# Shaping an antibody against a nucleotidyltransferase domain protein

The target is a polymerase beta nucleotidyltransferase domain-containing protein from the PVC group of bacteria, possibly a single domain of it. Its site combines helices, strands and loops, and the binder is an antibody Fv.

Target sequence: MKDIIEKIKTAICDLEKTNGNILVFALFLREGLFDKWDIIVAASWLDSKKMDDYKIISSEIQKVLNDSEFLQFSRIVILDQDDPVVSFLQNLKTIKNGSYQEFSGEVLSNQFGFTIKRAYLLRSQKIDKTSSN

Starting design: VH: DVQLQESGPSLVKPSQTLSLTCSVTGDSVASGSWSWIRKFPGNRLEYMGYVNFGGATYYNPSLKSRISITRDTSKNQYYLDLNSVTTEDTATYYCANGDLVYWGQGTLVTVSA VL: DIVLTQSPATLSVTPGNSVSLSCRASQSIMNSLHWYQQKSHESPRLLIKYASTLHSGIPSRFSGSGSGTDFTLSINSVETEDFGMYFCQQSSNYPVTFGGGTKLEIK

Predicted structure:
């Protein structure tokens, strides 16, 4: 998992260079998955209802992972900026560059009302929507 | 609310390719993982494989190179191709999501001369 | 492949009585065992996930127990709508496998 996280950090940086800042990027191991990870992502340039936006994320992840690593991920969850999960993760820990934070499932499961076994938070930041115009 | 619906022929001749479509509503094929399962006469269930949100696939080794699972994200559909079928491939075929929580109604495919 | 062995193959019960269905794995799968109901002409319906967690919308008369290799589905006070096939399914190892099923029928 550590090697996969380093590869995903590269994908996150490339996504930000091309599209703009990412508010939240996390990997959740949820109960009910076959030891597979969900990619949790939020940004002002992502819309949970646009199919092409999922492809933007999946193509960049697929570029940095080999096939066996990529099969460890089961889905992408795009969160809209106003989703309570986004603000919760932003307040839990700020992560802007080069680091990540592992969280136990207990911390997250109590907040979300469903079981999360493990999580990694790779990006977590608040961006002023009007400051970069 | 996720719904899955299988479609395709109910009769296929031996040695031909069995081709099925799963139409998905209430969720995006581009965002998740999607499975095929079959149930033989006599109530034996077999997991066939899945395709993930990026198009990577896993196939049951029992099906080896006979199986192909593909998708068309613009139509929100994914597909099963099973090559070189025999009468032993007669089964009810189900599509389902990756967690096997949401299942289609199933479609019976008979392989007969 | 992990083999799941269900017993008995058929279980006859009078409505109102309680039953237990067995599933045994050929090797340890910890708690990665799930239970489905399938009635005639219907798709499988998830009842219990991860050995003991009741799926949303499933009546509390259904419960699951066990870990490792031995698992049990219990139905407390069987109702007439409960008759049908019951399958266990493991998600510990690929390929995903299913048990051979137990038919629950009216006595």
């Amino acid at each position: 998992m550590k090697d996969i996280i380093e590869k995903i950090k590269t994908a996150i940086c490339d996504l930000e260079k091309t599209n703009g800042n990412i508010l939240v990027f996390a990997l959740f191991l949820r109960e009910g998955l076959f030891d597979k990870w969900d990619i949790i992502v939020a940004a002002s340039w992502l819309d949970s209802k646009k199919m092409d936006d999922y492809k933007i994320i999946s193509s960049e992840i697929q570029k940095v992972l080999n096939d066996s690593e990529f099969l460890q991920f089961s889905r992408i969850v795009i969160l809209d900026q106003d989703d309570p999960v986004v603000s919760f993760l932003q307040n839990l820990k700020t992560i802007k560059n080069g680091s990540y934070q592992e969280f136990s499932g207990e911390v997250l499961s109590n907040q979300f009302g469903f079981t999360i076994k493990r999580a990694y938070l790779l990006r977590s930041q608040k961006i002023d929507k009007t400051s970069s115009n | 609310d996720v719904q899955l619906q299988e479609s395709g022929p109910s009769l296929v001749k031996p040695s031909q390719t069995l081709s099925l479509t799963c139409s998905v509503t209430g969720d995006s094929v581009a965002s998740g993982s999607w499975s095929w399962i079959r149930k033989f006469p006599g109530n034996r269930l077999e997991y066939m494989g899945y395709v993930n949100f990026g198009g990577a696939t896993y196939y049951n080794p029992s099906l080896k190179s006979r199986i192909s699972i593909t998708r068309d994200t613009s139509k929100n559909q994914y597909y099963l191709d099973l090559n070189s079928v025999t009468t032993e491939d007669t089964a009810t075929y189900y599509c389902a999501n990756g967690d096997l929580v949401y299942w289609g109604q199933g479609t019976l495919v008979t392989v007969s001369a | 492949d992990i083999v799941l062995t269900q017993s008995p193959a058929t279980l006859s019960v009078t409505p109102g009585n309680s039953v237990s269905l067995s599933c045994r794995a050929s090797q340890s799968i910890m708690n990665s065992l799930h239970w489905y109901q399938q009635k005639s002409h219907e798709s499988p319906r998830l009842l219990i996930k991860y050995a003991s967690t009741l799926h949303s919308g499933i009546p509390s008369r259904f419960s699951g127990s066990g870990s490792g290799t031995d698992f049990t589905l219990s139905i407390n006070s069987v109702e007439t709508e409960d008759f049908g096939m019951y399958f266990c399914q493991q998600s510990s190892n690929y390929p995903v496998t299913f048990g051979g099923g137990t038919k629950l029928e009216i006595k």

All structures and outcomes here are predictions, and none has been tested by experiment. Numbering is sequential along each chain. Binder residues are marked VH or VL, and unmarked residues belong to the target.

## The Met51 helix and the Asp35 loop

Problem: What does VH A30V, a small enlargement in CDR-H1, do to the starting design?

Solution: It is predicted to improve binding and becomes the current lead. Alanine only grazes Met51 and Tyr54, whereas valine rests against both. Its extra methyl groups probably fill space beside these nonpolar surfaces.

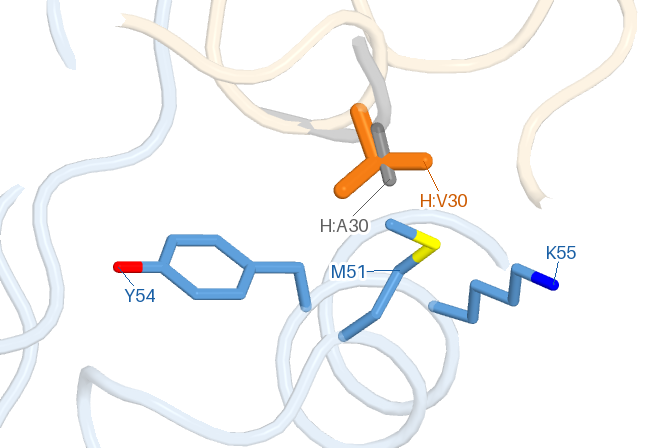
VH A30V beside Met51, Tyr54 and Lys55, with the old side chain gray, the new one orange and target residues blue. The close-ups each come from a single predicted structure, whose polar contacts are dashed; the text counts only contacts that most of the models share.

Problem: How does VL S32K, which puts a positive charge in CDR-L1, fare?

Solution: Computed binding goes up, and the substitution is kept. Serine has no lasting partner, but lysine reaches Asp35 and forms a salt bridge, a plausible source of the gain. VL Lys49 also comes into contact with Leu33.

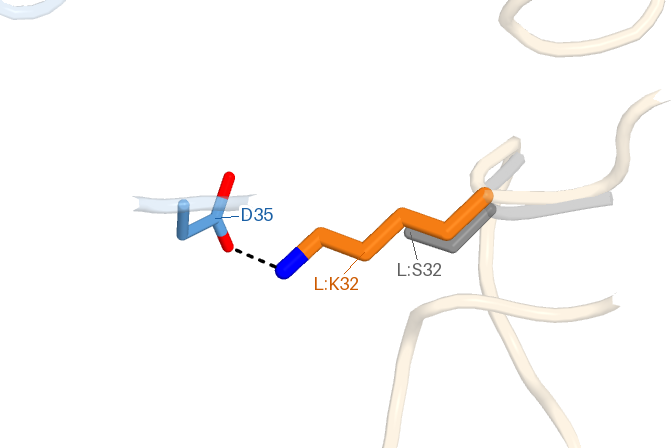
VL S32K with target Asp35.

Problem: What about a lysine in CDR-L3, through VL S91K?

Solution: The modelled interface deteriorates, so serine stays. Both residues touch Phe34, but lysine loses serine's hydrogen bond to the Leu33 backbone. VL Lys49 and VL Tyr50 also part from Leu33, suggesting that the long side chain disturbs the fit around this loop.

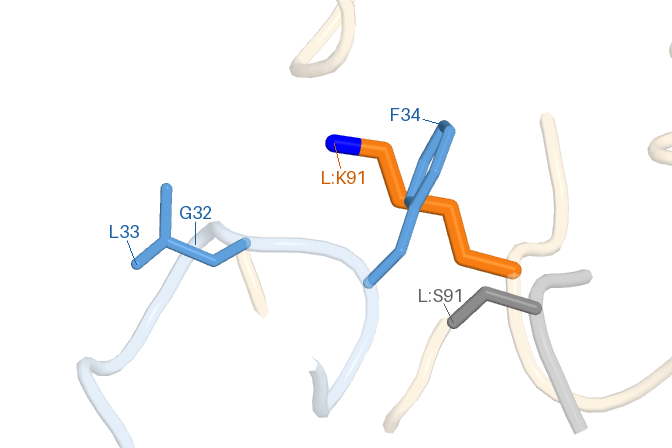
VL S91K near target Gly32, Leu33 and Phe34.

## Around the Arg75 strand and Phe70

Problem: What happens when VH S31T + VL S91G adds a methyl group in CDR-H1 and removes a side chain in CDR-L3?

Solution: The pair ranks about level with the current lead and is not kept. Threonine preserves serine's contact with Tyr54 and its backbone hydrogen bond with Ile76. Glycine gives up the bond to Leu33 and most contact with Phe34, while VH Leu100 shifts from Phe34 to Leu33. The two effects could be small or could cancel.

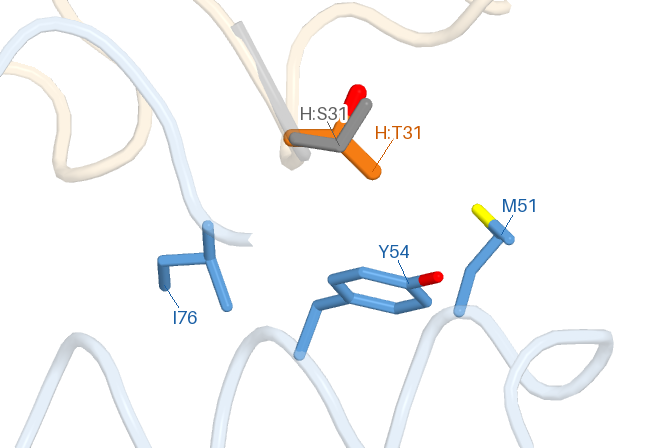
VH S31T with target Met51, Tyr54 and Ile76.

Problem: How does that threonine do with a neighboring substitution, in VH S31T + G32A?

Solution: This design is superior by the score, and both substitutions carry forward. Threonine again holds Tyr54 and Ile76, and alanine, like glycine, only brushes Ser74 and Arg75. Elsewhere, VH Asp27 gains a salt bridge to Arg75, VH Asp99 loses one to Arg30, and VH Val30 leaves Tyr54. The loop may settle differently, but neither substitution is tested alone, so the credit belongs to the pair.

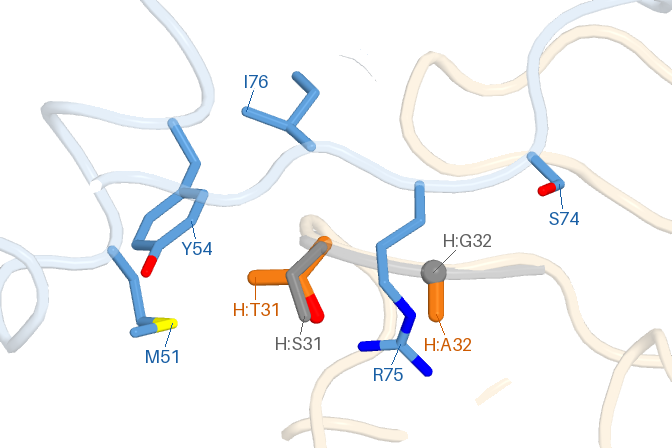
VH S31T + G32A alongside target Met51, Tyr54, Ser74, Arg75 and Ile76.

Problem: What does VH A56V, adding bulk in CDR-H2, change?

Solution: Computed binding hardly moves, and alanine remains. Valine keeps the contacts with Phe70 and Leu71 and adds Asp67. The backbone of VH Gly54 gains a hydrogen bond to Gln62, while VH Asn52 loses one to the Phe70 backbone, perhaps an even trade.

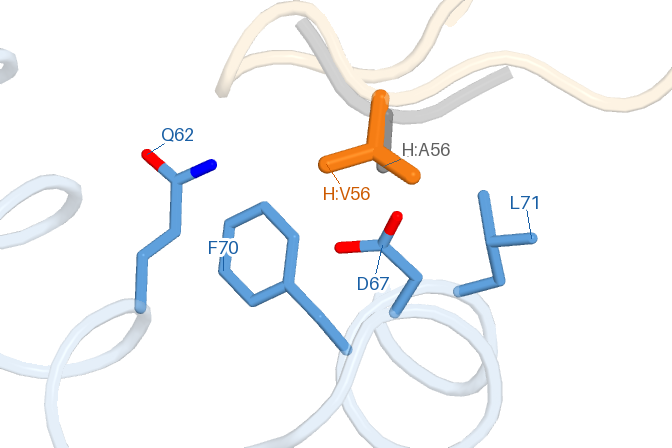
VH A56V among target Gln62, Asp67, Phe70 and Leu71.

Problem: VH D27Y exchanges an acid in CDR-H1 for an aromatic ring. What follows?

Solution: The step is predicted to impair binding and is dropped. The salt bridge to Arg75 becomes a hydrogen bond, and VH Thr73 loses its packing against Lys55. Although VH Asp99 regains Arg30, a negative charge seems the better partner for Arg75.

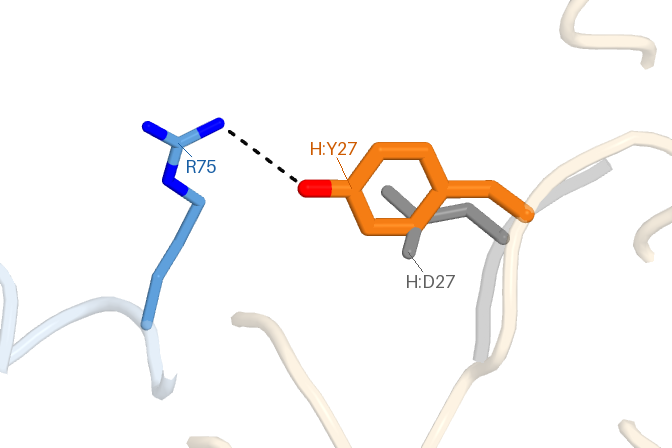
VH D27Y with target Arg75.

Problem: What is the effect of trimming a CDR-H1 serine with VH S33G?

Solution: The ranking is essentially unchanged, and the current lead stands. Serine makes two hydrogen bonds to the Ser74 backbone, whereas glycine scarcely meets that residue. VH Tyr50 also loses its bonds to Lys36 and Leu71. The contacts do not explain why these losses cost so little.

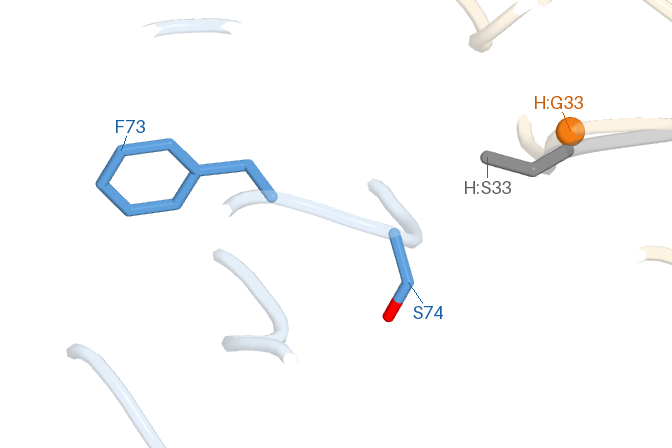
VH S33G beside target Phe73 and Ser74.

Problem: How does the design respond when VH T31I makes CDR-H1 more hydrophobic?

Solution: It ranks about the same, so threonine is retained. Isoleucine keeps the Tyr54 contact and the backbone bond with Ile76, and also reaches Met51 and Arg75. Touching more residues need not give a better prediction.

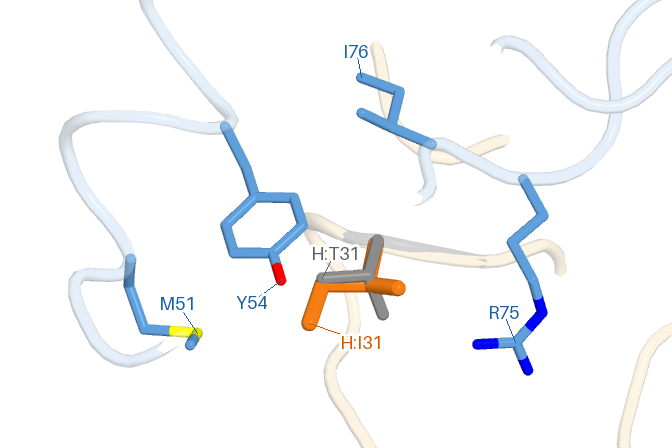
VH T31I with target Met51, Tyr54, Arg75 and Ile76.

## The surface from Ser58 to Ile76

Problem: What comes of VH F53L, which replaces a CDR-H2 ring with a branched chain?

Solution: The variant is inferior by the score and is set aside. Phenylalanine lies against Ser58, Phe70 and the stretch from Phe73 to Ile76. Leucine keeps all of these except Ser58. The larger, flat ring probably fills this space more completely.

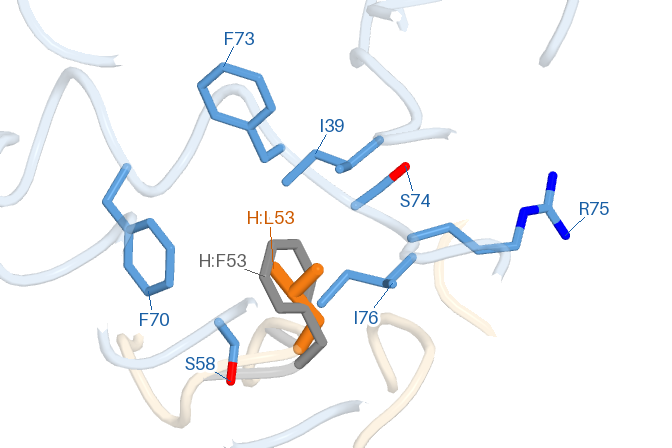
VH F53L amid target Ile39, Ser58, Phe70 and Phe73 through Ile76.

Problem: Next door, VH G54A adds one methyl group. How does it rank?

Solution: It ranks far worse, and glycine stays. Glycine lightly touches Ser58, Gln62 and Phe70. Alanine presses on Phe70, and VH Asn52 loses its bond to that residue's backbone. That bond also disappears with VH A56V at no evident cost, so crowding or a backbone shape that needs glycine is the likelier cause.

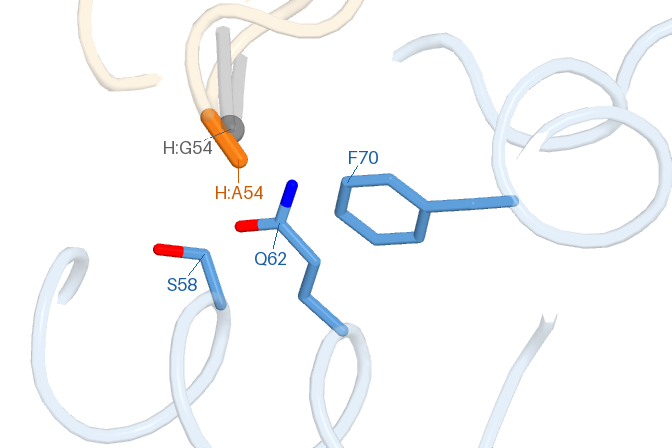
VH G54A near target Ser58, Gln62 and Phe70.

Problem: What does a proline in CDR-H1, from VH S33P, bring?

Solution: Computed binding goes down, so the step is discarded. Proline touches Ser74 but makes neither of serine's hydrogen bonds. VH Asn52 loses its bond to Phe70, VH Phe53 leaves Arg75, and VL Leu46 leaves Leu33. Since glycine sheds the same Ser74 bonds without penalty, proline's rigid ring may be distorting the surrounding fit.

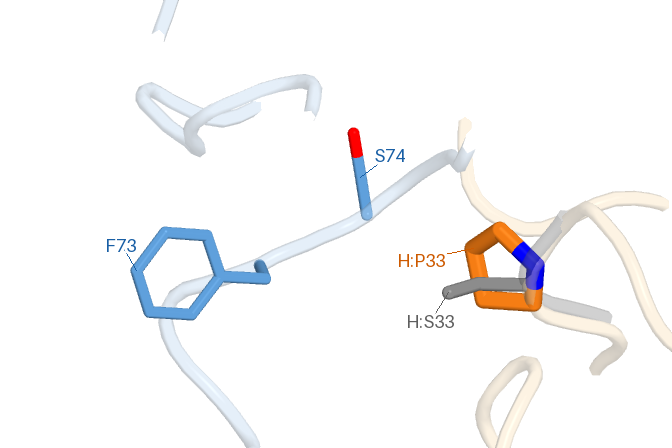
VH S33P beside target Phe73 and Ser74.

## Leu71 and the loop from Leu33 to Asp35

Problem: How do two earlier substitutions behave together, as VH A56V + VL S91G?

Solution: The modelled interface is about as good as before, and neither is adopted. Valine again adds Asp67 to its contacts with Phe70 and Leu71, while glycine loosens the hold on Leu33 and Phe34. Because VH A56V alone is neutral, the glycine appears tolerated too.

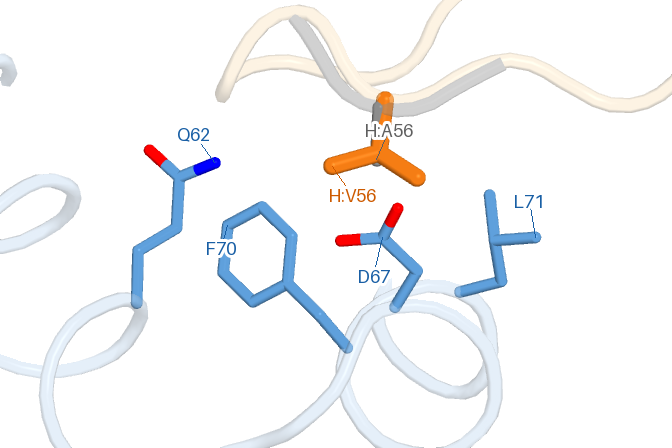
VH A56V with target Gln62, Asp67, Phe70 and Leu71.

Problem: What happens when VL K32Y turns the CDR-L1 lysine into tyrosine?

Solution: Predicted binding holds roughly steady, and lysine remains. Tyrosine replaces the salt bridge with a hydrogen bond and close contact to Asp35. Reaching this aspartate may therefore matter more than carrying a charge.

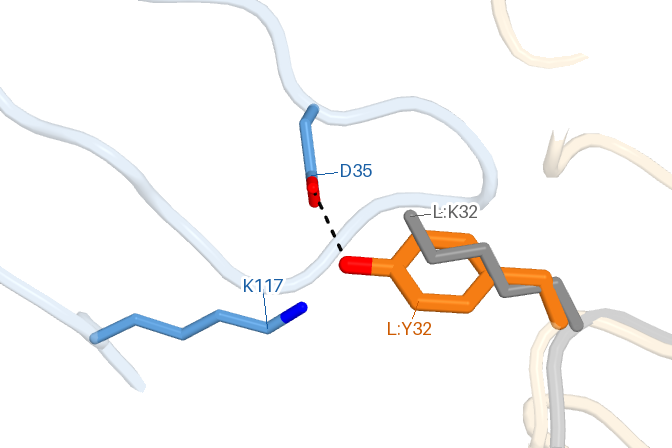
VL K32Y near target Asp35 and Lys117.

## The whole interface

The best design carries VH A30V + S31T + G32A and VL S32K. It ranks far better than the start, and its interface is predicted with confidence.

Final design: VH: DVQLQESGPSLVKPSQTLSLTCSVTGDSVVTASWSWIRKFPGNRLEYMGYVNFGGATYYNPSLKSRISITRDTSKNQYYLDLNSVTTEDTATYYCANGDLVYWGQGTLVTVSA VL: DIVLTQSPATLSVTPGNSVSLSCRASQSIMNKLHWYQQKSHESPRLLIKYASTLHSGIPSRFSGSGSGTDFTLSINSVETEDFGMYFCQQSSNYPVTFGGGTKLEIK

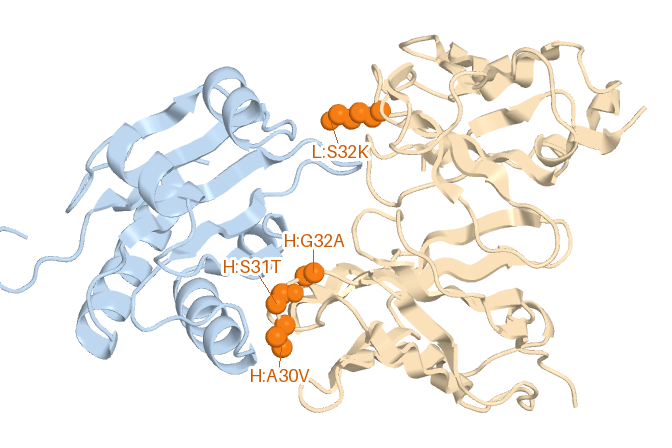
The final complex, with the target pale blue, the binder pale orange and side chains that differ from the start as orange spheres.

In VH, the predictions favor an aromatic ring at position 53 against Phe70 and its neighbors, glycine at 54, an acid at 27 facing Arg75, and valine at 30 beside Met51. They also favor VH Thr31 and VH Ala32 together, with isoleucine an acceptable replacement for the threonine.

In VL, they favor a side chain at 32 that can reach and bond with Asp35, whether lysine or tyrosine, and a small residue at 91 beside Leu33 and Phe34. They disfavor lysine at VL 91, tyrosine at VH 27, proline at VH 33, leucine at VH 53 and, most strongly, even one added methyl group at VH 54.